# Fitting a nanobody to a strand and a helix of an Lrp/AsnC regulator

How do you grip a protein surface where a beta strand runs beside a helix? An exposed strand offers backbone groups that demand precise hydrogen-bond geometry, while the side chains around it mix greasy, polar and charged chemistry. That was the problem posed by our target, an Lrp/AsnC family transcriptional regulator from Paracoccaceae. All the structures and changes in binding here came from computation, not experiment.

The target sequence: MSHCVFVQLRCRPGTAYRVADAIALKEIHSEMYSTSGEYDLLLKLYIPDDADIGRYINEELLDVPEIERSLTTLTFRTF

The starting binder, a 125-residue nanobody: QVQLVETGGGLVQAGGSLRLSCAASGRIRRLELMAWFRQAPGTEREFVALIRYDGSTNYADSVKGRFVISRDNDKNMAYLQMNSLKSEDTAIYYCGANHTEYPNGGEGPNLYHYWGQGTQVTVSS

In silico complex, binder last:
């Protein structure tokens, strides 16, 4: 079983698509979009139920150095 | 890699006060969340308080009005001022932190990546 979360990333100016390429190589997201507003990327992730969400996000996703800020939205139910 | 070190624990009489500090060091990217949890023997780690980078806070009901969390973003420090201490506050207090924010959340220990080794707080009657 896995848990669905959404992550928004703010990247150093001019680096968003390089960050997106680095994340794509990890093959951990189901969807990724560039976005307007305060954040540059929006990711949909499925995290294994037996994983700590905090550890998974920080170790698997946020090891890309150009990521400056991150916001994680937990989900509870799919409609 | 971020390391967290808690200080300020000790023995205190019921009704007393104690101030805990948590220092973050290492590769410091902005720590969106810093939090205090506590654990008494035979129990799971219990949420106490959290503070976001912008200074907004959440508290467990059991400590609300008695404990105040604060942070110094320039020094990567978090503090827990504990007032009106009770014997049920006796526990090891752990500082937690991570680089992602959780809107309307952050109270689960599984949401934190970095942890300190803990500092003992003992409240005698």
């Amino acid at each position: 079983m896995s848990h669905c979360v959404f992550v928004q990333l703010r990247c150093r100016p001019g680096t968003a698509y390089r960050v997106a390429d680095a994340i794509a190589l990890k093959e951990i997201h189901s969807e990724m979009y560039s976005t307007s507003g305060e954040y540059d990327l929006l990711l949909k992730l499925y995290i294994p139920d037996d994983a700590d969400i905090g550890r998974y996000i920080n170790e698997e996703l946020l090891d890309v150095p150009e990521i400056e800020r991150s916001l994680t939205t937990l989900t509870f139910r799919t409609f | 890699q971020v390391q967290l070190v808690e200080t300020g624990g000790g023995l205190v009489q019921a009704g007393g006060s104690l101030r805990l500090s948590c220092a973050a060091s290492g590769r410091i990217r902005r720590l969106e969340l810093m939090a205090w949890f506590r654990q008494a023997p035979g129990t799971e780690r219990e949420f106490v308080a959290l503070i976001r980078y912008d200074g907004s806070t959440n508290y467990a009901d059991s400590v609300k009005g008695r404990f105040v969390i604060s942070r110094d973003n320039d020094k990567n420090m978090a503090y827990l001022q504990m007032n009106s201490l009770k014997s049920e506050d006796t526990a090891i207090y752990y500082c937690g932190a991570n680089h992602t924010e959780y809107p309307n959340g952050g109270e689960g220990p599984n949401l934190y990546h970095y942890w300190g080794q803990g500092t003992q707080v003992t409240v005698s009657s």

Positions are numbered sequentially along each chain, without an antibody numbering scheme. At the outset, the binder's CDR3 loop ran along the target's strand from S70 to L74 and touched its helix around I53 to N58. The binder's CDR1 met target L62, I67 and R69. Each trial edited the best design so far, which I'll call the parent sequence.

## Y to L at position 102

So, the leucine variant versus the parent sequence: the variant was predicted to bind more weakly. Binder Y102, in CDR3, had rested against target T72 and L74, and with leucine the nanobody could not be placed reliably. Perhaps a smaller, branched side chain could not replace that flat ring. We kept tyrosine.

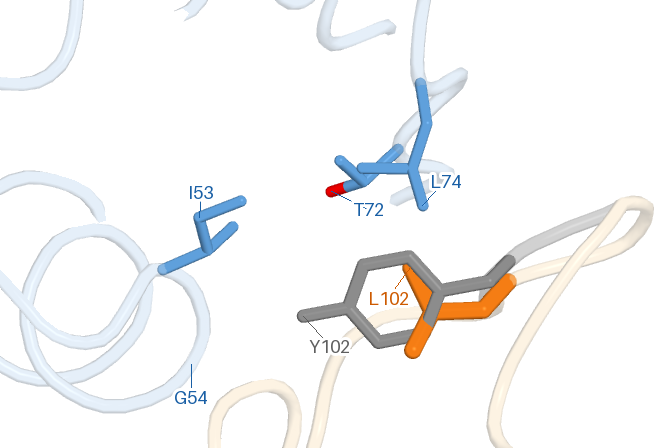
Y to L at position 102, near target I53, G54, T72 and L74, with the old side chain gray, the new one orange and the target's residues blue. Here and below, any dashes link polar atoms that lie close in one sampled model; only those that persist from model to model count as bonds in the text.

## P to S at position 103

Let's talk about serine at this CDR3 position. It helped predicted binding and entered the parent sequence. Proline had only leaned on target L71. Serine kept that contact and added a backbone hydrogen bond with target T72 and a hydrogen bond to T73. Proline lacks a backbone NH, so replacing it probably let the loop pair further along the strand.

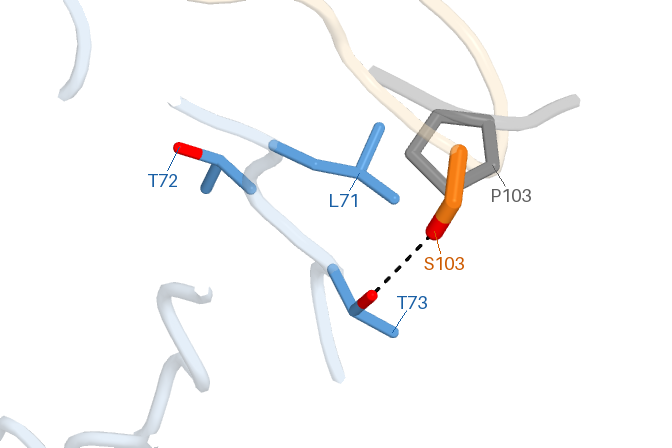
P to S at position 103, beside target L71, T72 and T73.

## L to T at position 111

Applied to this binder, threonine was predicted to be highly detrimental. L111, in CDR3, had bridged target I53 on the helix and L74 on the strand, and the variant had no dependable binding mode. Threonine was probably too short and polar for that greasy spot, so leucine stayed.

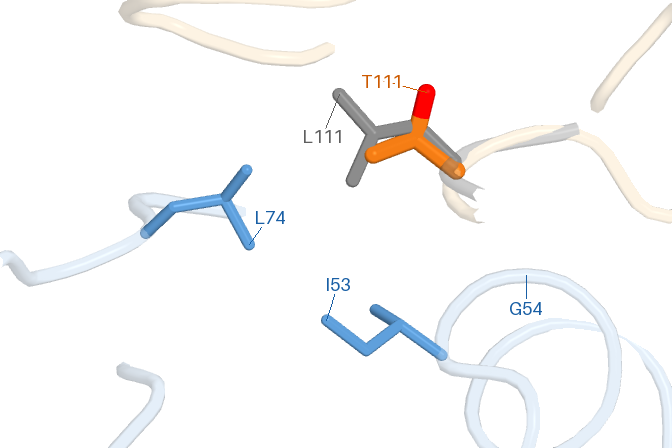
L to T at position 111, with target I53, G54 and L74.

## E to S at position 101

Against the parent sequence, this variant was predicted to bind far more weakly, and we dropped it. E101, in CDR3, had paired its backbone with target S70 and T72 and touched L71. With serine, the complex became uncertain. Serine has the same backbone groups, so the lost charge or bulk presumably mattered.

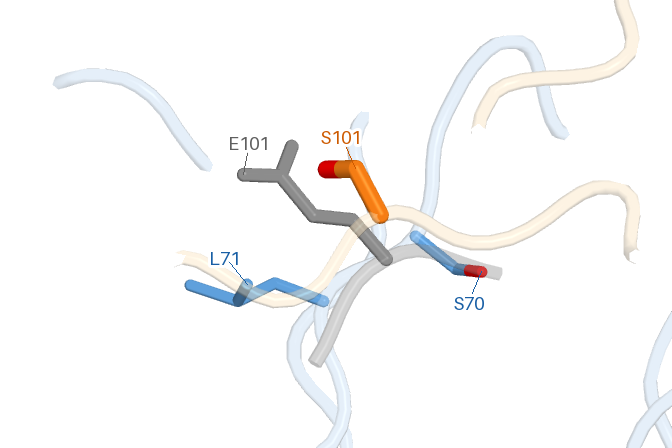
E to S at position 101, laid onto the earlier design's pose, with target S70 and L71.

## N to I at position 110

Now, isoleucine at this CDR3 position. It hurt predicted binding and was discarded. The backbone of N110 had hydrogen-bonded to target I53 and G54, whereas isoleucine held only G54. Binder R29 also lost its side-chain packing against target L62. Branching close to the backbone may have strained the loop.

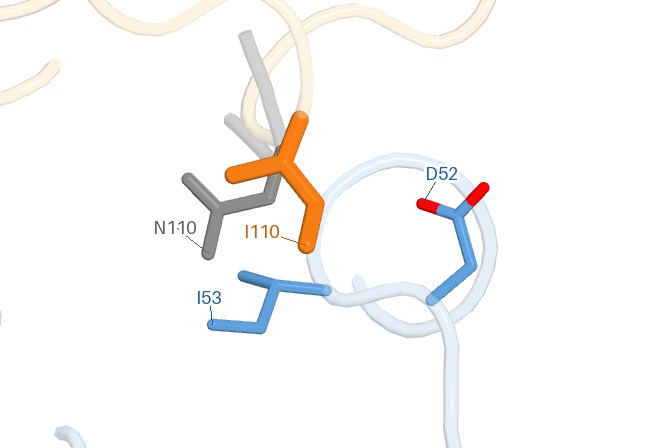
N to I at position 110, near target D52 and I53.

## Y to V at position 102 and S to F at position 103

Together, these edits were predicted to be very damaging, and neither was kept. The original residues had covered the target strand from L71 to L74, and the variant found no convincing position. Either losing the tyrosine ring or swapping a hydroxyl for a bulky ring could have been responsible.

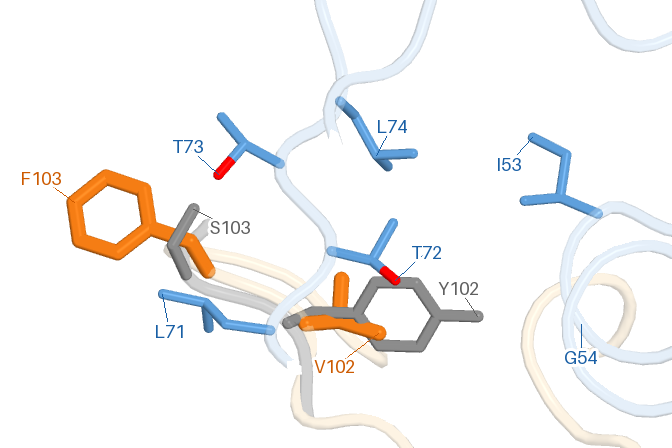
Y to V at position 102 and S to F at position 103, with target I53, G54 and L71 to L74.

## S to K at position 103 and N to Y at position 104

This variant versus the parent sequence: predicted binding was weaker, so the parent stood. Lysine kept the backbone bond with target T72 but lost serine's contacts with L71 and T73. Next door, N104 had touched target L74 and hydrogen-bonded to its backbone, while tyrosine made no lasting contact. Both losses may have contributed.

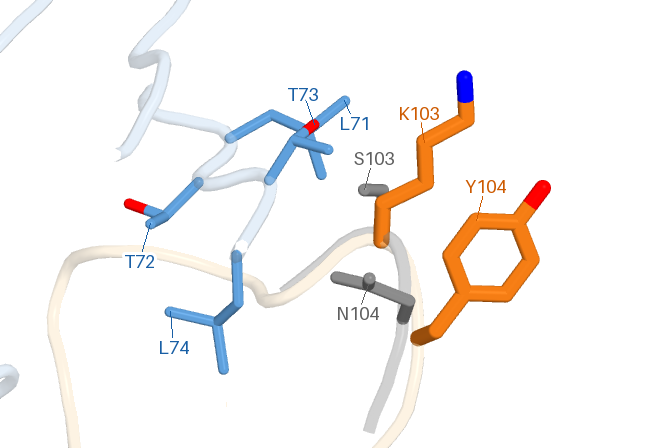
S to K at position 103 and N to Y at position 104, along target L71 to L74.

## H to M at position 99 and H to A at position 113

Let's take these CDR3 edits together. They helped predicted binding, and both were carried forward. M99 kept the backbone hydrogen bond to target N58 but gave up histidine's packing there. A113 still touched target R55 and N58, though no longer E59.

In CDR1, binder E32 gained a salt bridge with target R69, and R29 traded packing against target L62 for a hydrogen bond to the backbone of P65. Removing the rings may have let the nanobody settle differently, but neither edit can take the credit alone.

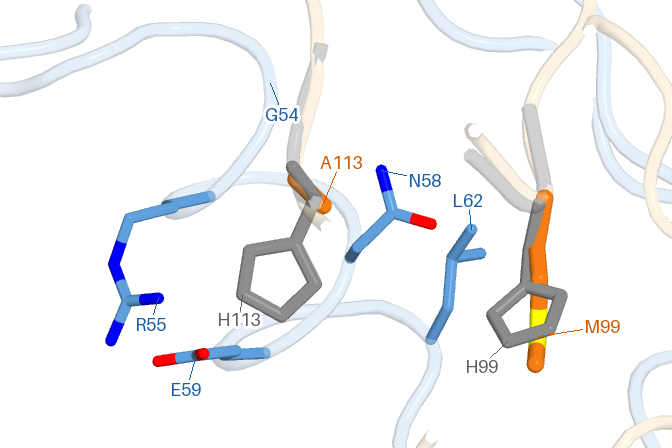
H to M at position 99 and H to A at position 113, with target G54, R55, N58, E59 and L62.

## N to Y at position 98

In this binder, tyrosine was predicted to be strongly detrimental, and we left it behind. N98, in CDR3, had hydrogen-bonded to target N58. Tyrosine instead lay against target G54 and I57 and bonded to the G54 backbone. Binder M99 lost its bond to N58, and T100 traded contacts with target I57 and T72 for others with S70 and L71. The large ring apparently displaced its neighbors.

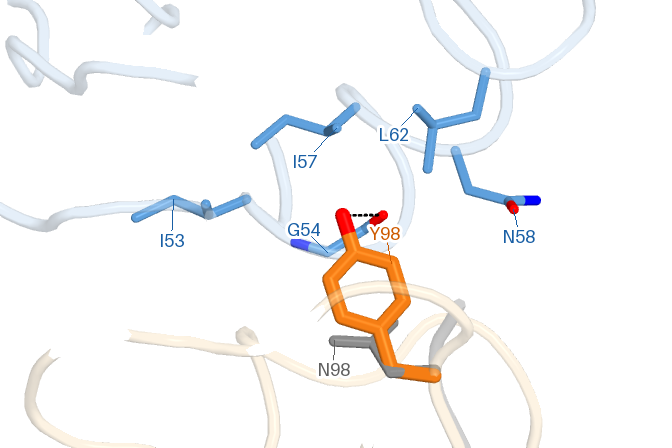
Target I53, G54, I57, N58 and L62 around the N to Y edit at position 98.

## S to V at position 103 and N to W at position 104

Next to the parent sequence, this variant was expected to bind more weakly and was set aside. Valine preserved the contact with target L71 and the backbone bond with T72, but could only rest against T73 where serine had hydrogen-bonded. Tryptophan merely grazed target L74 and F76, losing asparagine's bond to the L74 backbone. Greasy surface seemingly did not repay the lost polar contacts.

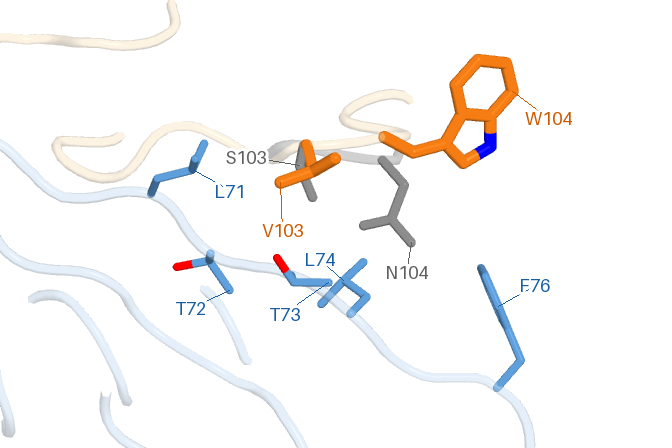
S to V at position 103 and N to W at position 104, with target L71 to L74 and F76.

## E to D at position 101

What about aspartate here? It helped predicted binding and joined the parent sequence. Its contacts with target S70, L71 and T72 matched glutamate's, but binder T100 gained packing against S70 and a hydrogen bond to the T72 backbone. Given the serine result, I would infer that an acid suited this position and that the shorter one seated the loop better.

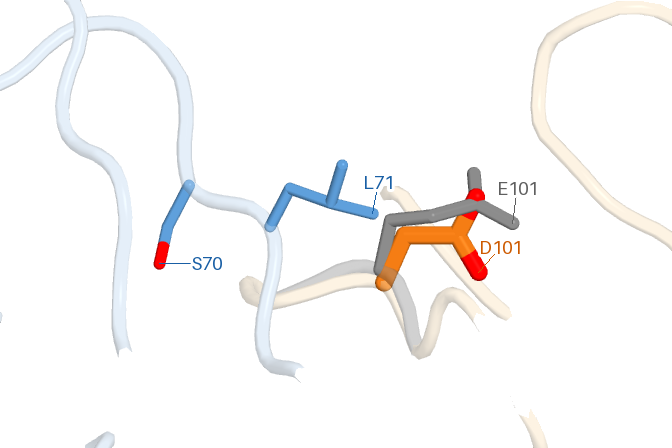
E to D at position 101, beside target S70 and L71.

## Y to W at position 102 and Y to K at position 114

This CDR3 pair was predicted to be highly detrimental, so both tyrosines remained. Tryptophan kept the contacts with target T72 and L74 and also reached I53 and I57. Lysine exchanged tyrosine's packing against target N58 for a salt bridge with E59.

However, binder N110 and L111 both lost their hold on target I53, and R29 lost its bond to target P65. Tryptophan may have crowded its neighbors off the helix, although this trial could not separate the edits.

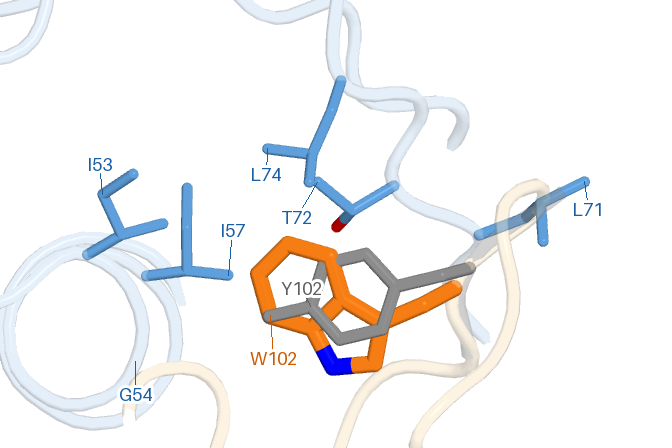
Y to W at position 102, with target I53, G54, I57, L71, T72 and L74.

## N to R at position 110

So, the arginine variant versus the parent sequence: they were predicted to bind about the same, and asparagine stayed. Arginine preserved the backbone bonds with target I53 and G54. It added a salt bridge with target D52 and hydrogen bonds to the backbones of D49 and A51. The cost of ordering and desolvating a long, charged side chain may have canceled those gains.

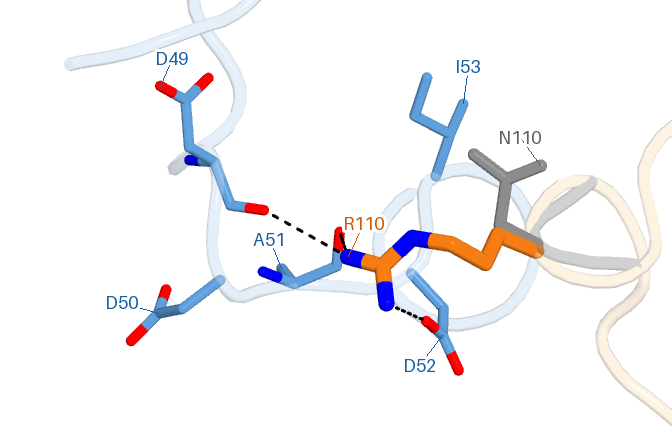
N to R at position 110, near target D49 to I53.

## R to H at position 29 and M to I at position 99

Let's turn to this pair. It hurt predicted binding and was not retained. R29, in CDR1, had hydrogen-bonded to the backbones of target L62, V64, P65 and I67, but histidine reached only I67. I99 kept the backbone bond to target N58 and added contact with L62. Losing arginine's network seemed the likelier cause, though it was not isolated.

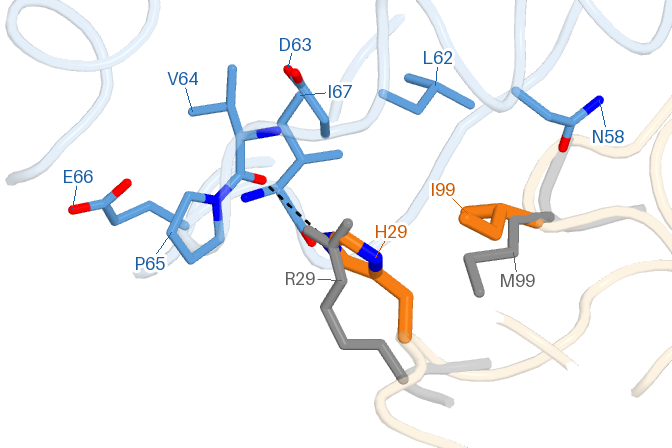
R to H at position 29 and M to I at position 99, with target N58 and L62 to I67.

## N to S at position 98

Applied to this binder, serine was predicted to be beneficial, and we carried it forward. Like asparagine, it hydrogen-bonded to target N58, while binder A113 regained a contact with target R55. The contacts explained little, but the tyrosine result also suggested that space here was tight.

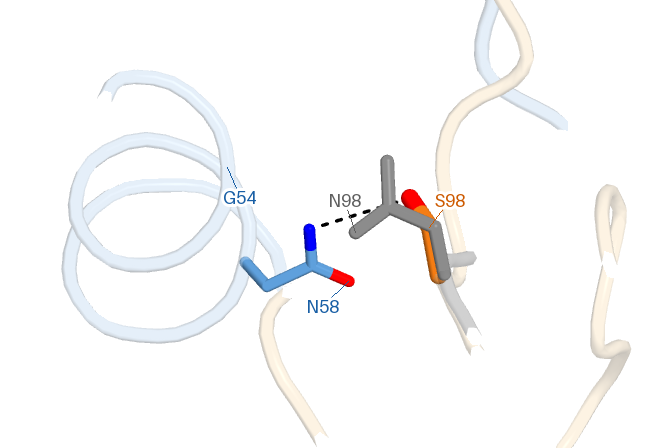
N to S at position 98, near target G54 and N58.

## R to E at position 29 and Y to F at position 112

Compared with the parent sequence, this variant was predicted to bind far more weakly and was dropped. R29 had bonded to the backbones of target L62, V64 and I67, while Y112, in CDR3, had only brushed target G54 and R55. The variant could not be positioned with any certainty. Glutamate cannot donate hydrogen bonds to backbone carbonyls, which made it the likelier, though unproven, cause.

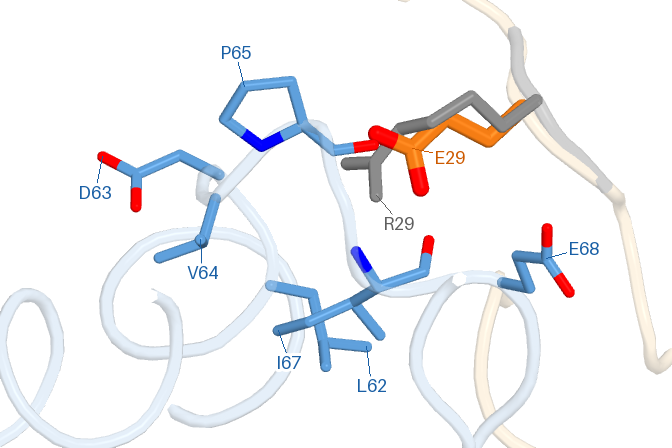
R to E at position 29, laid onto the earlier design's pose, with target L62 to E68.

## What this target wants from a binder

The best design combined N to S at position 98, H to M at 99, E to D at 101, P to S at 103 and H to A at 113. It was predicted to bind far better than the starting nanobody, with a confidently modelled interface.

Its sequence: QVQLVETGGGLVQAGGSLRLSCAASGRIRRLELMAWFRQAPGTEREFVALIRYDGSTNYADSVKGRFVISRDNDKNMAYLQMNSLKSEDTAIYYCGASMTDYSNGGEGPNLYAYWGQGTQVTVSS

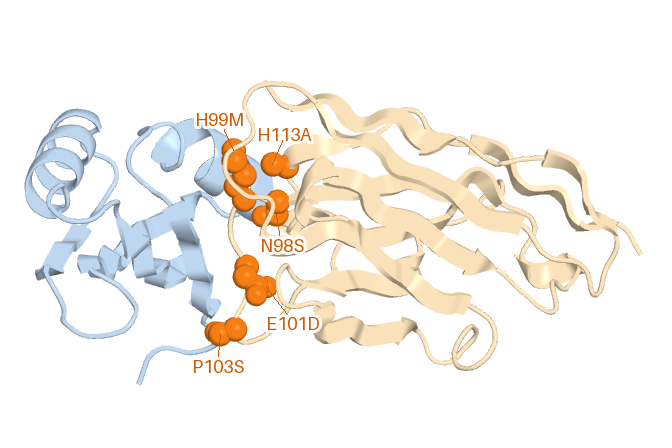
The whole final complex, with the target pale blue, the binder pale orange and the side chains that differ from the start as orange spheres.

The predictions favored a CDR3 that paired with the target strand from S70 to L74. Binder T100 and D101 anchored that pairing, with a short acid preferred at 101. Small polar residues at 103 and 104 extended it, while Y102 and L111 covered target L74, with the leucine also reaching I53.

Against the target helix, the predictions favored a small hydrogen-bonding residue at binder position 98, the M99 and A113 pair, and a residue at 110 that preserved the backbone bonds to target I53 and G54. In CDR1, they favored keeping R29 against the target's loop backbone, with E32 facing target R69.

They disfavored a large ring at binder position 98, serine at 101, leucine at 102, proline at 103, isoleucine at 110 and threonine at 111, as well as the bulkier pairs tried at 103 and 104. Added contacts alone did not ensure better predicted binding, especially when they came at the expense of backbone hydrogen bonds.